The target is an adenosylhomocysteine nucleosidase from Acidobacteriaceae: MKIGIIAALPDELKPLVRGWGRVKGMAKGVSMWRRPGGPDEILAVCGGMGSAAALRAFAAAEADGPLDLVLSVGWAGALTGEENLSHVMSEIVDAQTGERFLLTEGERRLRVVTAARVADAAEKRRLRESYGAVLVDMEAAAIARLAQMRGIPMCCFKAVSDGAGAELPDINPFIGADGQLMLPRFLAHVAVRPQFWGALIEMGSRGPKAAKELARTIEAFLVEKDFAAVNRTGVIGKTEADPLRG

The starting binder is a nanobody, numbered sequentially like the target: QVQLVESGGGSVQAGGSLRLSCAASGSLGDNYILAWFRQAPGKGREGVAVIGDGTEYADAVKGRFTISQDNAKNTLYLQMNSLKPEDTAMYYCAALELTKDGGSWTINFENIYWGQGTQVTVSS

Computed backbone of the complex, before any changes:
């Protein structure tokens, strides 16, 4: 089986890809790792934030050969009060189109909404009310749409990077057209704005923990590749059907 | 260890100018962002200006203050023009440590090196 793991940022994958082989010759802004050994061929690809970057990462994975399964993986903003949880999503909603992608048949719906921009607290409230979503990201719907068009089964693994009420600075002006963060400019911006420092410290401590939880969940899934190891959080079938049961 | 010594403070009439300097001990290199902060009596410490790959200013001073540093990055400057009474404060030079812990660079907001401060007083 050939499995493509698609994330926005290398930091989201860092614990997972520890010890993997870095693939050379990738286009600017695209990073790829190949898992050494095992019965399956597994690639992890980062292409930046947002739909266009996610599709470039998907294309890079496809250029290595046909995919049998795609995993959308990464951090997400919480739309509810729950934080630091690794979630297997049962449904993806595109905020721009209203299009829905069902990943499971289960009774419990863990829904992520994909937005074009990083959502502030007010936008998070609107997204929760409009779509009944528990998380917001920027990539999952684009990946789901392409996976559906290719007839490739998909799973979605998200972990909370920021809480529903977090007062973070507006990062959107610092996201380049290629989906990459203009980090020096962002750091200068926040350096003279102490009102954001507490939230940034908290998010900075939360991110690595979330990435470790994602890695643990994904590694367990890769061993079983059925519902046995992951049935307690959501359920994944042989098709797009059953994500992990909560 | 980073040590910072400010100078150039004093009293000036509204509309006047002052130039603050901050001498840094040792090499600051790529691991620090340099900034000016200020604290007025009875208020919290607030950011004024920062210099790194580029500059950034608080809204209250934009267009009136200019931050700069020398090529060796051992001296930080703040040119303060068109001073107002509300600019009266103790001005502090700060070095904000950049860290990379398993990921991208970030500011270590829990480890800021402060100078002793220099008083600026603007009379009407």
């Amino acid at each position: 089986m050939k499995i493509g793991i698609i994330a926005a940022l290398p930091d989201e994958l860092k614990p997972l890809v520890r010890g993997w082989g870095r693939v050379k010759g990738m286009a600017k802004g695209v990073s790829m790792w190949r898992r050494p050994g095992g019965p399956d061929e597994i690639l992890a690809v980062c292409g930046g934030m947002g739909s266009a970057a996610a599709l470039r990462a998907f294309a890079a994975a496809e250029a290595d050969g046909p995919l049998d399964l795609v995993l959308s993986v990464g951090w997400a903003g919480a739309l509810t009060g729950e934080e630091n949880l690794s979630h297997v999503m049962s449904e993806i909603v595109d905020a721009q189109t209203g299009e829905r992608f069902l990943l499971t048949e289960g009774e419990r719906r863990l829904r992520v909404v994909t937005a074009a921009r990083v959502a502030d607290a007010a936008e998070k409230r609107r997204l929760r009310e409009s779509y009944g979503a528990v998380l917001v990201d920027m990539e999952a719907a684009a990946i789901a749409r392409l996976a559906q068009m290719r007839g490739i089964p998909m799973c979605c693994f998200k972990a909370v990077s920021d809480g529903a009420g977090a007062e973070l600075p507006d990062i959107n002006p610092f996201i380049g057209a290629d989906g990459q963060l203009m980090l020096p400019r962002f750091l200068a911006h926040v350096a003279v704005r102490p009102q954001f420092w507490g939230a940034l410290i908290e998010m900075g401590s939360r991110g690595p923990k979330a990435a470790k939880e994602l890695a643990r969940t994904i590694e367990a899934f890769l061993v079983e590749k059925d519902f046995a190891a992951v049935n307690r959080t959501g359920v994944i079938g042989k098709t797009e059907a059953d994500p992990l049961r909560g | 260890q980073v040590q910072l010594v400010e100078s150039g403070g004093g009293s000036v009439q509204a509309g006047g100018s002052l130039r603050l300097s901050c001498a840094a001990s040792g090499s600051l290199g790529d691991n620090y962002i340099l900034a000016w902060f200020r604290q007025a009596p009875g208020k919290g410490r607030e950011g004024v200006a920062v210099i790194g790959d580029g500059t950034e200013y608080a809204d209250a001073v934009k267009g009136r203050f200019t931050i700069s540093q020398d090529n060796a990055k051992n001296t930080l400057y703040l040119q303060m023009n068109s001073l107002k009474p509300e600019d009266t404060a103790m001005y502090y030079c700060a070095a904000l440590e950049l860290t990379k812990d398993g990921g991208s660079w970030t500011i270590n907001f829990e480890n800021i090196y402060w100078g002793q401060g220099t008083q600026v007083t603007v009379s009407s």

The site is a largely helical, hydrophobic stretch of the target from Leu183 to Ile201, interrupted by polar residues such as His189 and Arg193, with Asp11 and Lys14 nearby. The nanobody covers it with CDR2, CDR3 and framework Phe37. All structures and binding outcomes here are computed, with nothing measured. Substituted residues are always the binder's, and the residues they contact are the target's.

## Design 1: positions 52 and 99

Gly52 to Tyr in CDR2 and Thr99 to Lys in CDR3 replace residues with no steady target contact. The pair is favored by the calculation and becomes the baseline. Tyr52 lies against Pro184 and Leu187, while Lys99 finds no partner. The ring probably helps by covering hydrophobic surface that glycine cannot reach, though its effect is not isolated.

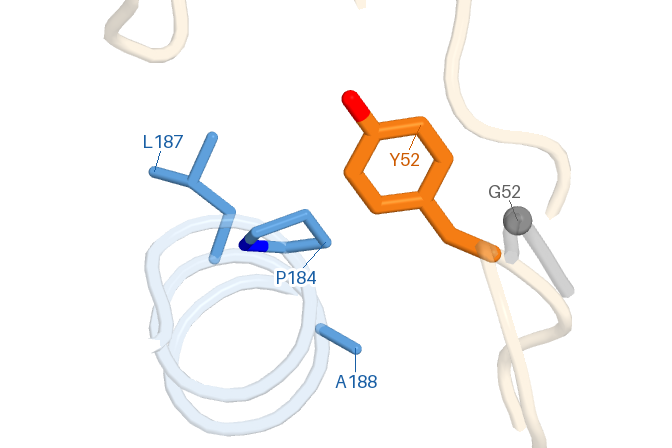
Gly52 to Tyr near Pro184, Leu187 and Ala188, with the old side chain gray, the new one orange and target residues blue. In every panel, a dashed line is a polar contact in that particular model; the text goes by what most predictions agree on, which may be fewer bonds.

## Design 2: positions 103 and 107

In CDR3, Gly103 to Gln accompanies Ile107 to Phe. The glycine grazes Asp11 and Lys14; the isoleucine rests on Leu187 and Ala191. Binding is predicted to weaken greatly. Phe107 reaches further, to Val190, Trp197 and Leu200, but the pose shifts and Tyr52 loses Leu187. Added bulk at either position may displace the nanobody.

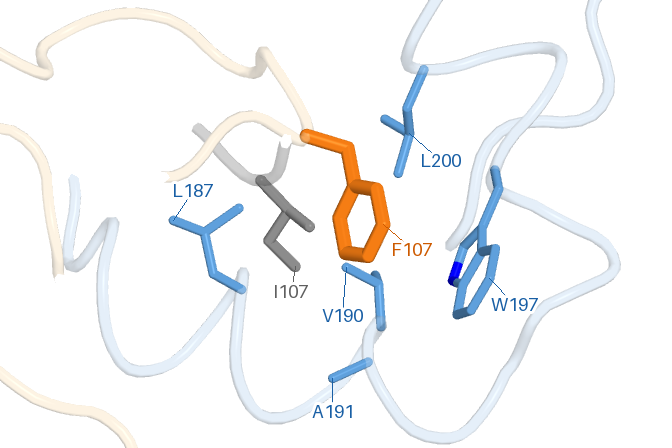
Ile107 to Phe among Leu187, Val190, Ala191, Trp197 and Leu200.

## Design 3: positions 56 and 109

Glu56 to Ile removes a CDR2 salt bridge with Arg193, and Phe109 to Glu removes a CDR3 ring lying against Trp197, Leu200 and Ile201. The calculation strongly disfavors the result, and cannot place the nanobody reliably. Either substitution could be responsible: one abandons a charge pair, and the other offers a carboxylate to a hydrophobic patch.

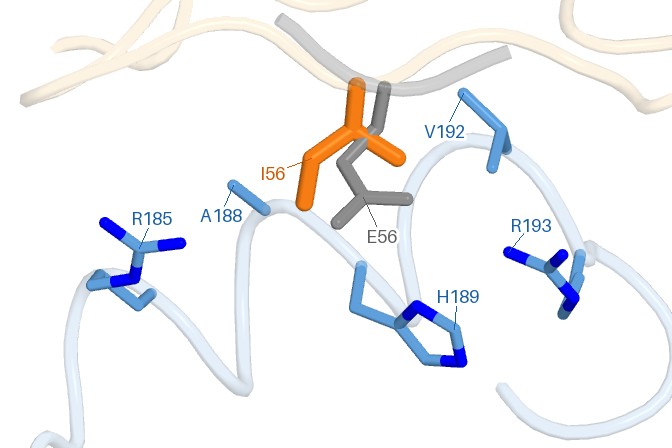
Glu56 to Ile near Ala188, His189 and Arg193.

## Design 4: positions 52 and 96

Tyr52 to Ile is paired with Leu96 to Arg, where the CDR3 leucine contacts Ala191 and Trp197. Predicted binding is much weaker. Ile52 keeps only Pro184, Arg96 has no steady partner, and the pose moves. Losing the ring and bringing charge to a nonpolar surface are both plausible costs.

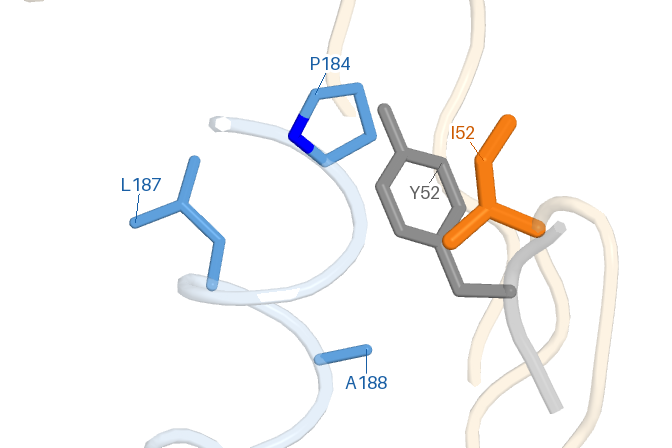
Tyr52 to Ile beside Pro184, Leu187 and Ala188.

## Design 5: positions 52 and 107

Tyr52 to Val and Ile107 to Leu alter two residues that share Leu187. This design is heavily disfavored by the calculation. Leu107 preserves isoleucine's contacts, whereas Val52 touches Pro184 and Ala188 but misses Leu187. Suspicion therefore falls more on the loss of tyrosine.

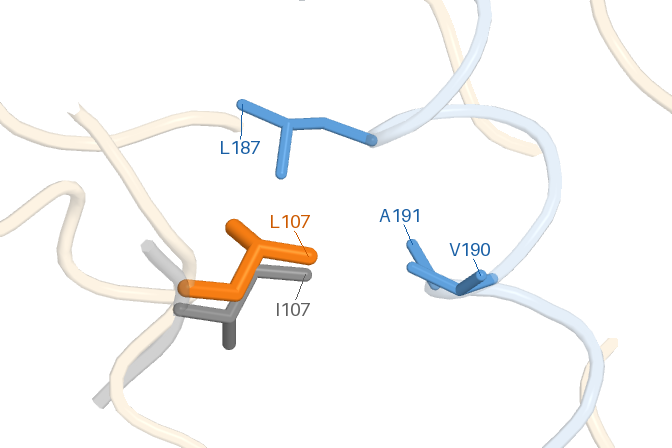
Ile107 to Leu beside Leu187, Val190 and Ala191.

## Design 6: positions 53 and 109

Asp53 to Thr changes a CDR2 neighbor of Pro184, and Phe109 to Tyr adds a hydroxyl to the ring on Trp197, Leu200 and Ile201. Predicted binding stays about level, and the baseline stands. Both new residues keep the old contacts, suggesting that the patch accepts either aromatic ring.

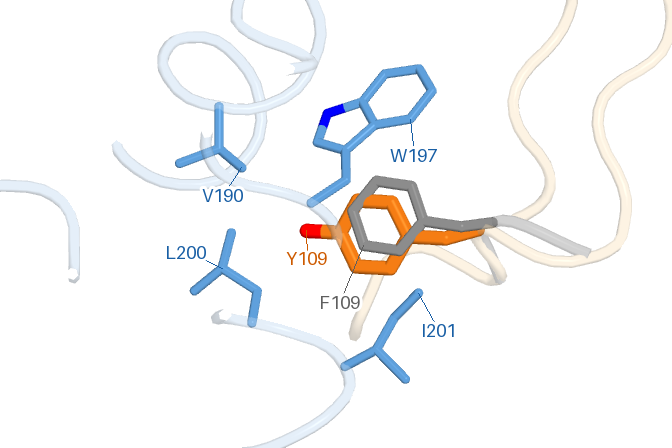
Phe109 to Tyr against Trp197, Leu200 and Ile201.

## Design 7: positions 56 and 58

Glu56 to Asp shortens the acid that touches Ala188 and His189 and pairs with Arg193. Nearby, Ala58 to Val enlarges a residue with no steady contact. Together they are predicted to strengthen binding, and both enter the baseline. Asp56 retains the salt bridge and hydrogen-bonds to His189, while Val58 brushes Val192 and Arg193. The binder's Ile33 gains Ala188 and Ala191, although Tyr52 loses Leu187. The shorter acid may seat CDR2 better, but valine could also contribute.

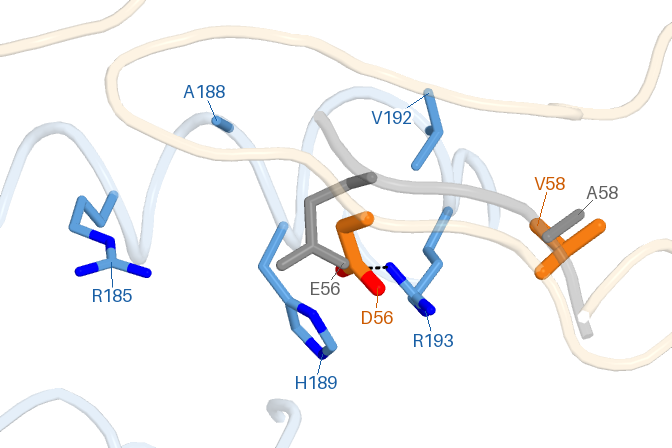
Glu56 to Asp and Ala58 to Val near His189, Val192 and Arg193.

## Design 8: positions 52 and 96

Tyr52 to Pro and Leu96 to Gln replace residues now resting on Pro184 and Trp197, respectively. The calculation disfavors them. Pro52 only skims Ala188, and Gln96 trades Trp197 for contact with Ala191, including a hydrogen bond to its backbone. That bond apparently cannot repay the lost packing, and proline may also constrain CDR2.

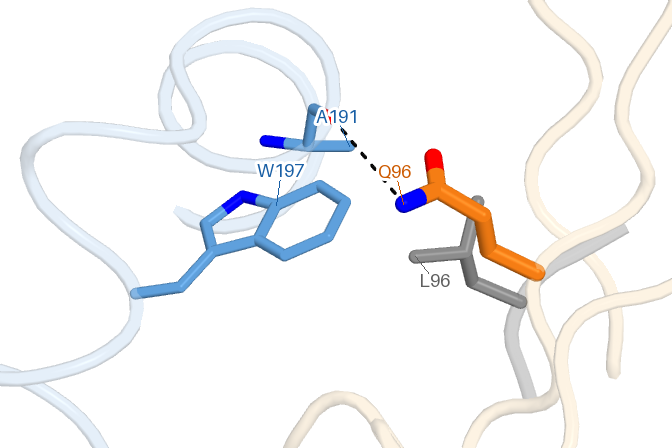
Leu96 to Gln near Ala191 and Trp197.

## Design 9: positions 53 and 102

Asp53 to Phe replaces a residue now making a backbone hydrogen bond with Arg185, and Gly102 to Ala one that lightly touches Asp11 and Lys14. The calculation is essentially indifferent, so neither is kept. Phe53 meets Pro184 and Ala102 makes a backbone hydrogen bond with Lys14, perhaps merely offsetting packing lost by the binder's Ile33 and Leu98.

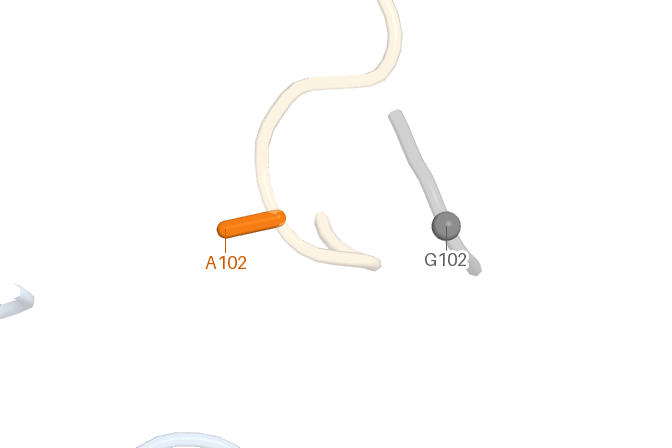
Gly102 to Ala, with the old binder laid onto the new pose and no target residue close enough to draw.

## Design 10: positions 34 and 104

Leu34 to Val changes a CDR1 residue without steady contacts, while Ser104 to Gly removes a CDR3 hydrogen bond to Asp11. Little changes in predicted binding, and the baseline remains. Val34 also lacks a partner and Gly104 only grazes Asp11, so that bond seems dispensable.

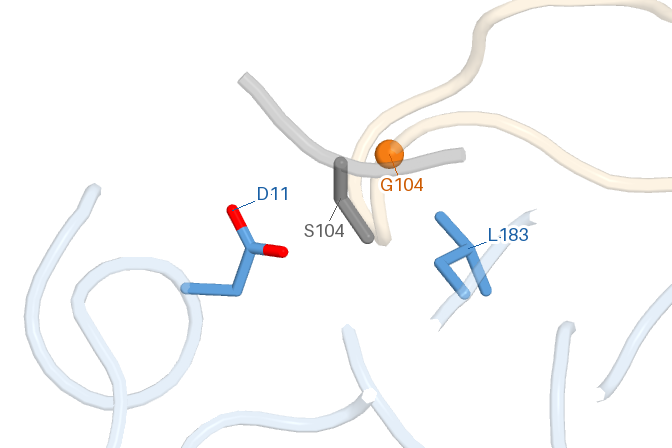
Ser104 to Gly near Asp11 and Leu183.

## Design 11: positions 35 and 104

Ala35 to Thr enlarges a CDR1 residue just reaching Val192, and Ser104 to Gly again removes the Asp11 bond. The design is neither favored nor disfavored, and is set aside. Thr35 settles against Val192, and Gly104 has no steady contact. There appears to be room for threonine, without evident benefit.

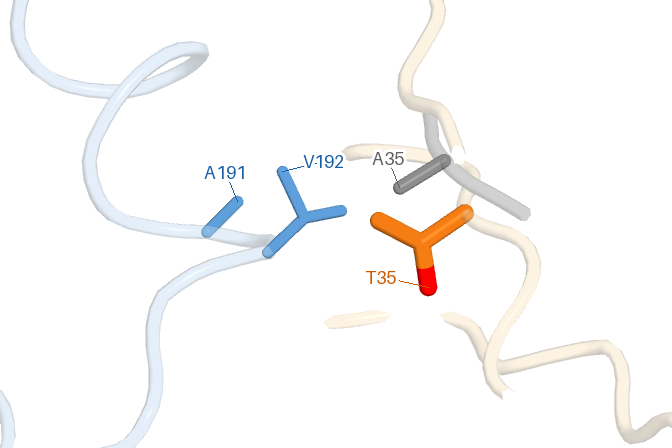
Ala35 to Thr beside Ala191 and Val192.

## Design 12: positions 57 and 102

Tyr57 to Ser alters a CDR2 residue making a backbone hydrogen bond with Arg193, and Gly102 to Phe puts a ring where glycine grazes Asp11 and Lys14. The prediction hardly moves, leaving the baseline in place. Ser57 keeps the backbone bond. Phe102 reaches the target's Pro10, Lys14, Val17 and Trp33; the contacts do not explain why this brings no gain.

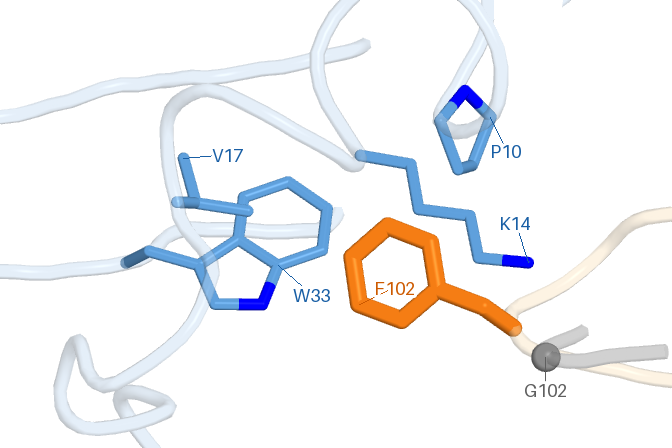
Gly102 to Phe among the target's Pro10, Lys14, Val17 and Trp33.

## Design 13: positions 107 and 112

Ile107 to Leu revisits the contact with Leu187 and Ala191, alongside Ile112 to Asn at a CDR3 contact with Trp197. Predicted binding is comparable, and neither is adopted. Leu107 keeps both partners and adds Leu200, while Asn112 lets go of Trp197. Leucine's tolerance here points further toward Tyr52 to Val as the liability in design 5.

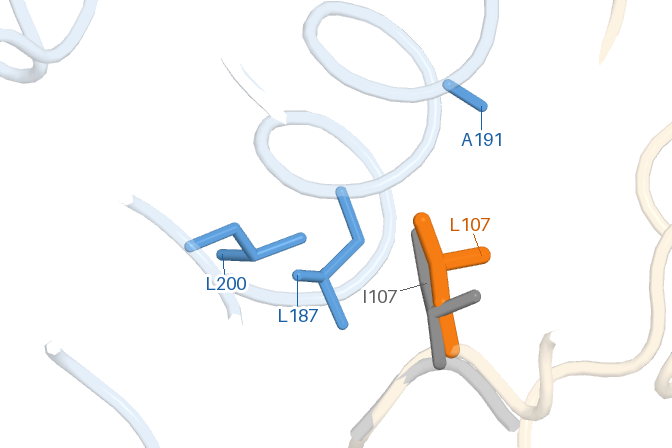
Ile107 to Leu against Leu187, Ala191 and Leu200.

## Design 14: positions 99 and 104

Lys99 to Thr restores the original residue at a position without steady contacts, and Ser104 to Ala removes the hydroxyl bonded to Asp11. The calculation shows no real preference, so the baseline holds. Thr99 remains unpartnered and Ala104 just touches Asp11. This suggests that Tyr52 supplied the gain in design 1.

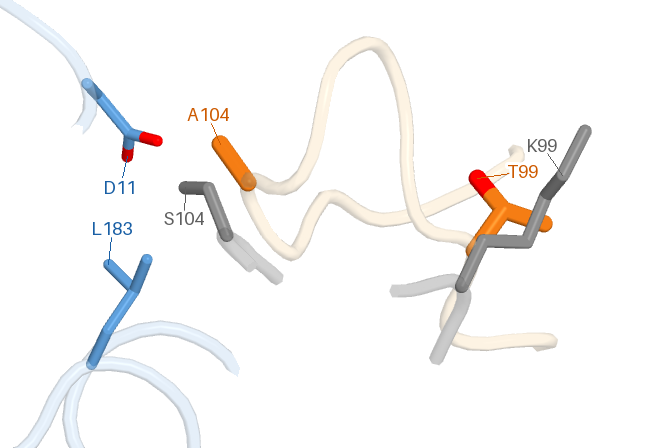
Ser104 to Ala and Lys99 to Thr, with Asp11 and Leu183.

## Design 15: positions 53 and 101

Asp53 to Ser and Asp101 to Glu, in CDR2 and CDR3, change residues making backbone hydrogen bonds with Arg185 and Lys14, respectively. Binding is predicted to be much the same, and neither is retained. Ser53 skims Pro184 and Arg185, and Glu101 has no steady contact, so both bonds probably contribute little.

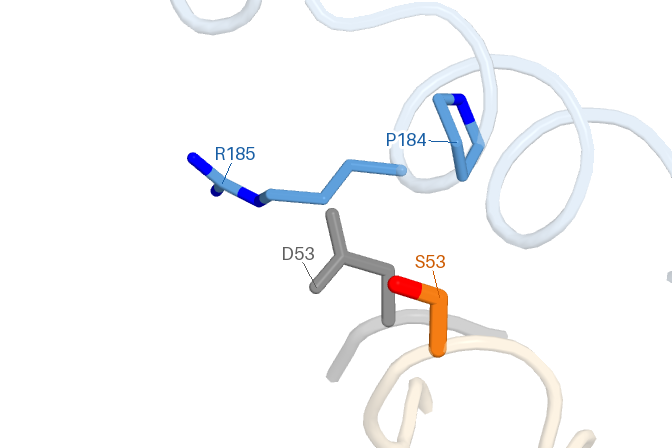
Asp53 to Ser beside Pro184 and Arg185.

## The resulting nanobody

The best overall is design 7, carrying Gly52 to Tyr, Glu56 to Asp, Ala58 to Val and Thr99 to Lys. It has a confidently modelled interface and is predicted to bind far more strongly than the start: QVQLVESGGGSVQAGGSLRLSCAASGSLGDNYILAWFRQAPGKGREGVAVIYDGTDYVDAVKGRFTISQDNAKNTLYLQMNSLKPEDTAMYYCAALELKKDGGSWTINFENIYWGQGTQVTVSS

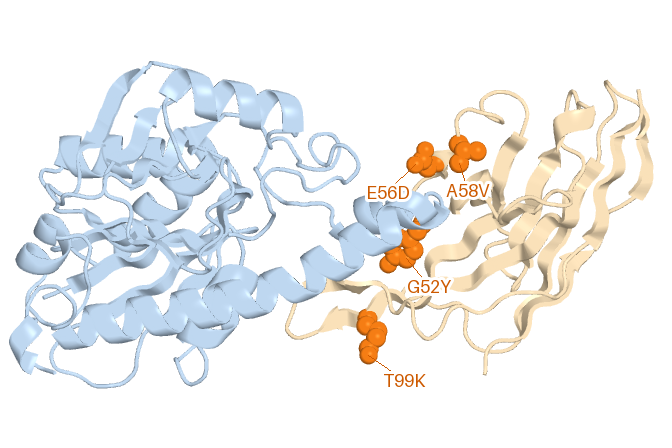
The final complex, with the target pale blue, the binder pale orange and side chains differing from the start as orange spheres.

## What this target wants

The predictions favor hydrophobic coverage of the target's helical face, with an acid at its polar edge. On the binder, that means tyrosine at 52 against Pro184, leucine at 96 against Trp197, isoleucine or leucine at 107 on Leu187 and Ala191, and phenylalanine or tyrosine at 109 on Trp197, Leu200 and Ile201. Aspartate at 56, tested together with valine at 58, engages His189 and Arg193. The binder's Ile33, Phe37 and Val50 complete the packing but were never varied.

Binder positions 53, 101, 102 and 104 tolerate substitution, and extra contacts around the target's Lys14 bring no predicted gain. Because substitutions came in pairs, the cautions are inferences: avoid smaller aliphatic residues or proline at 52, polar or charged residues at 96, charge at 109, loss of the acid at 56, and added bulk at 103 and 107 together.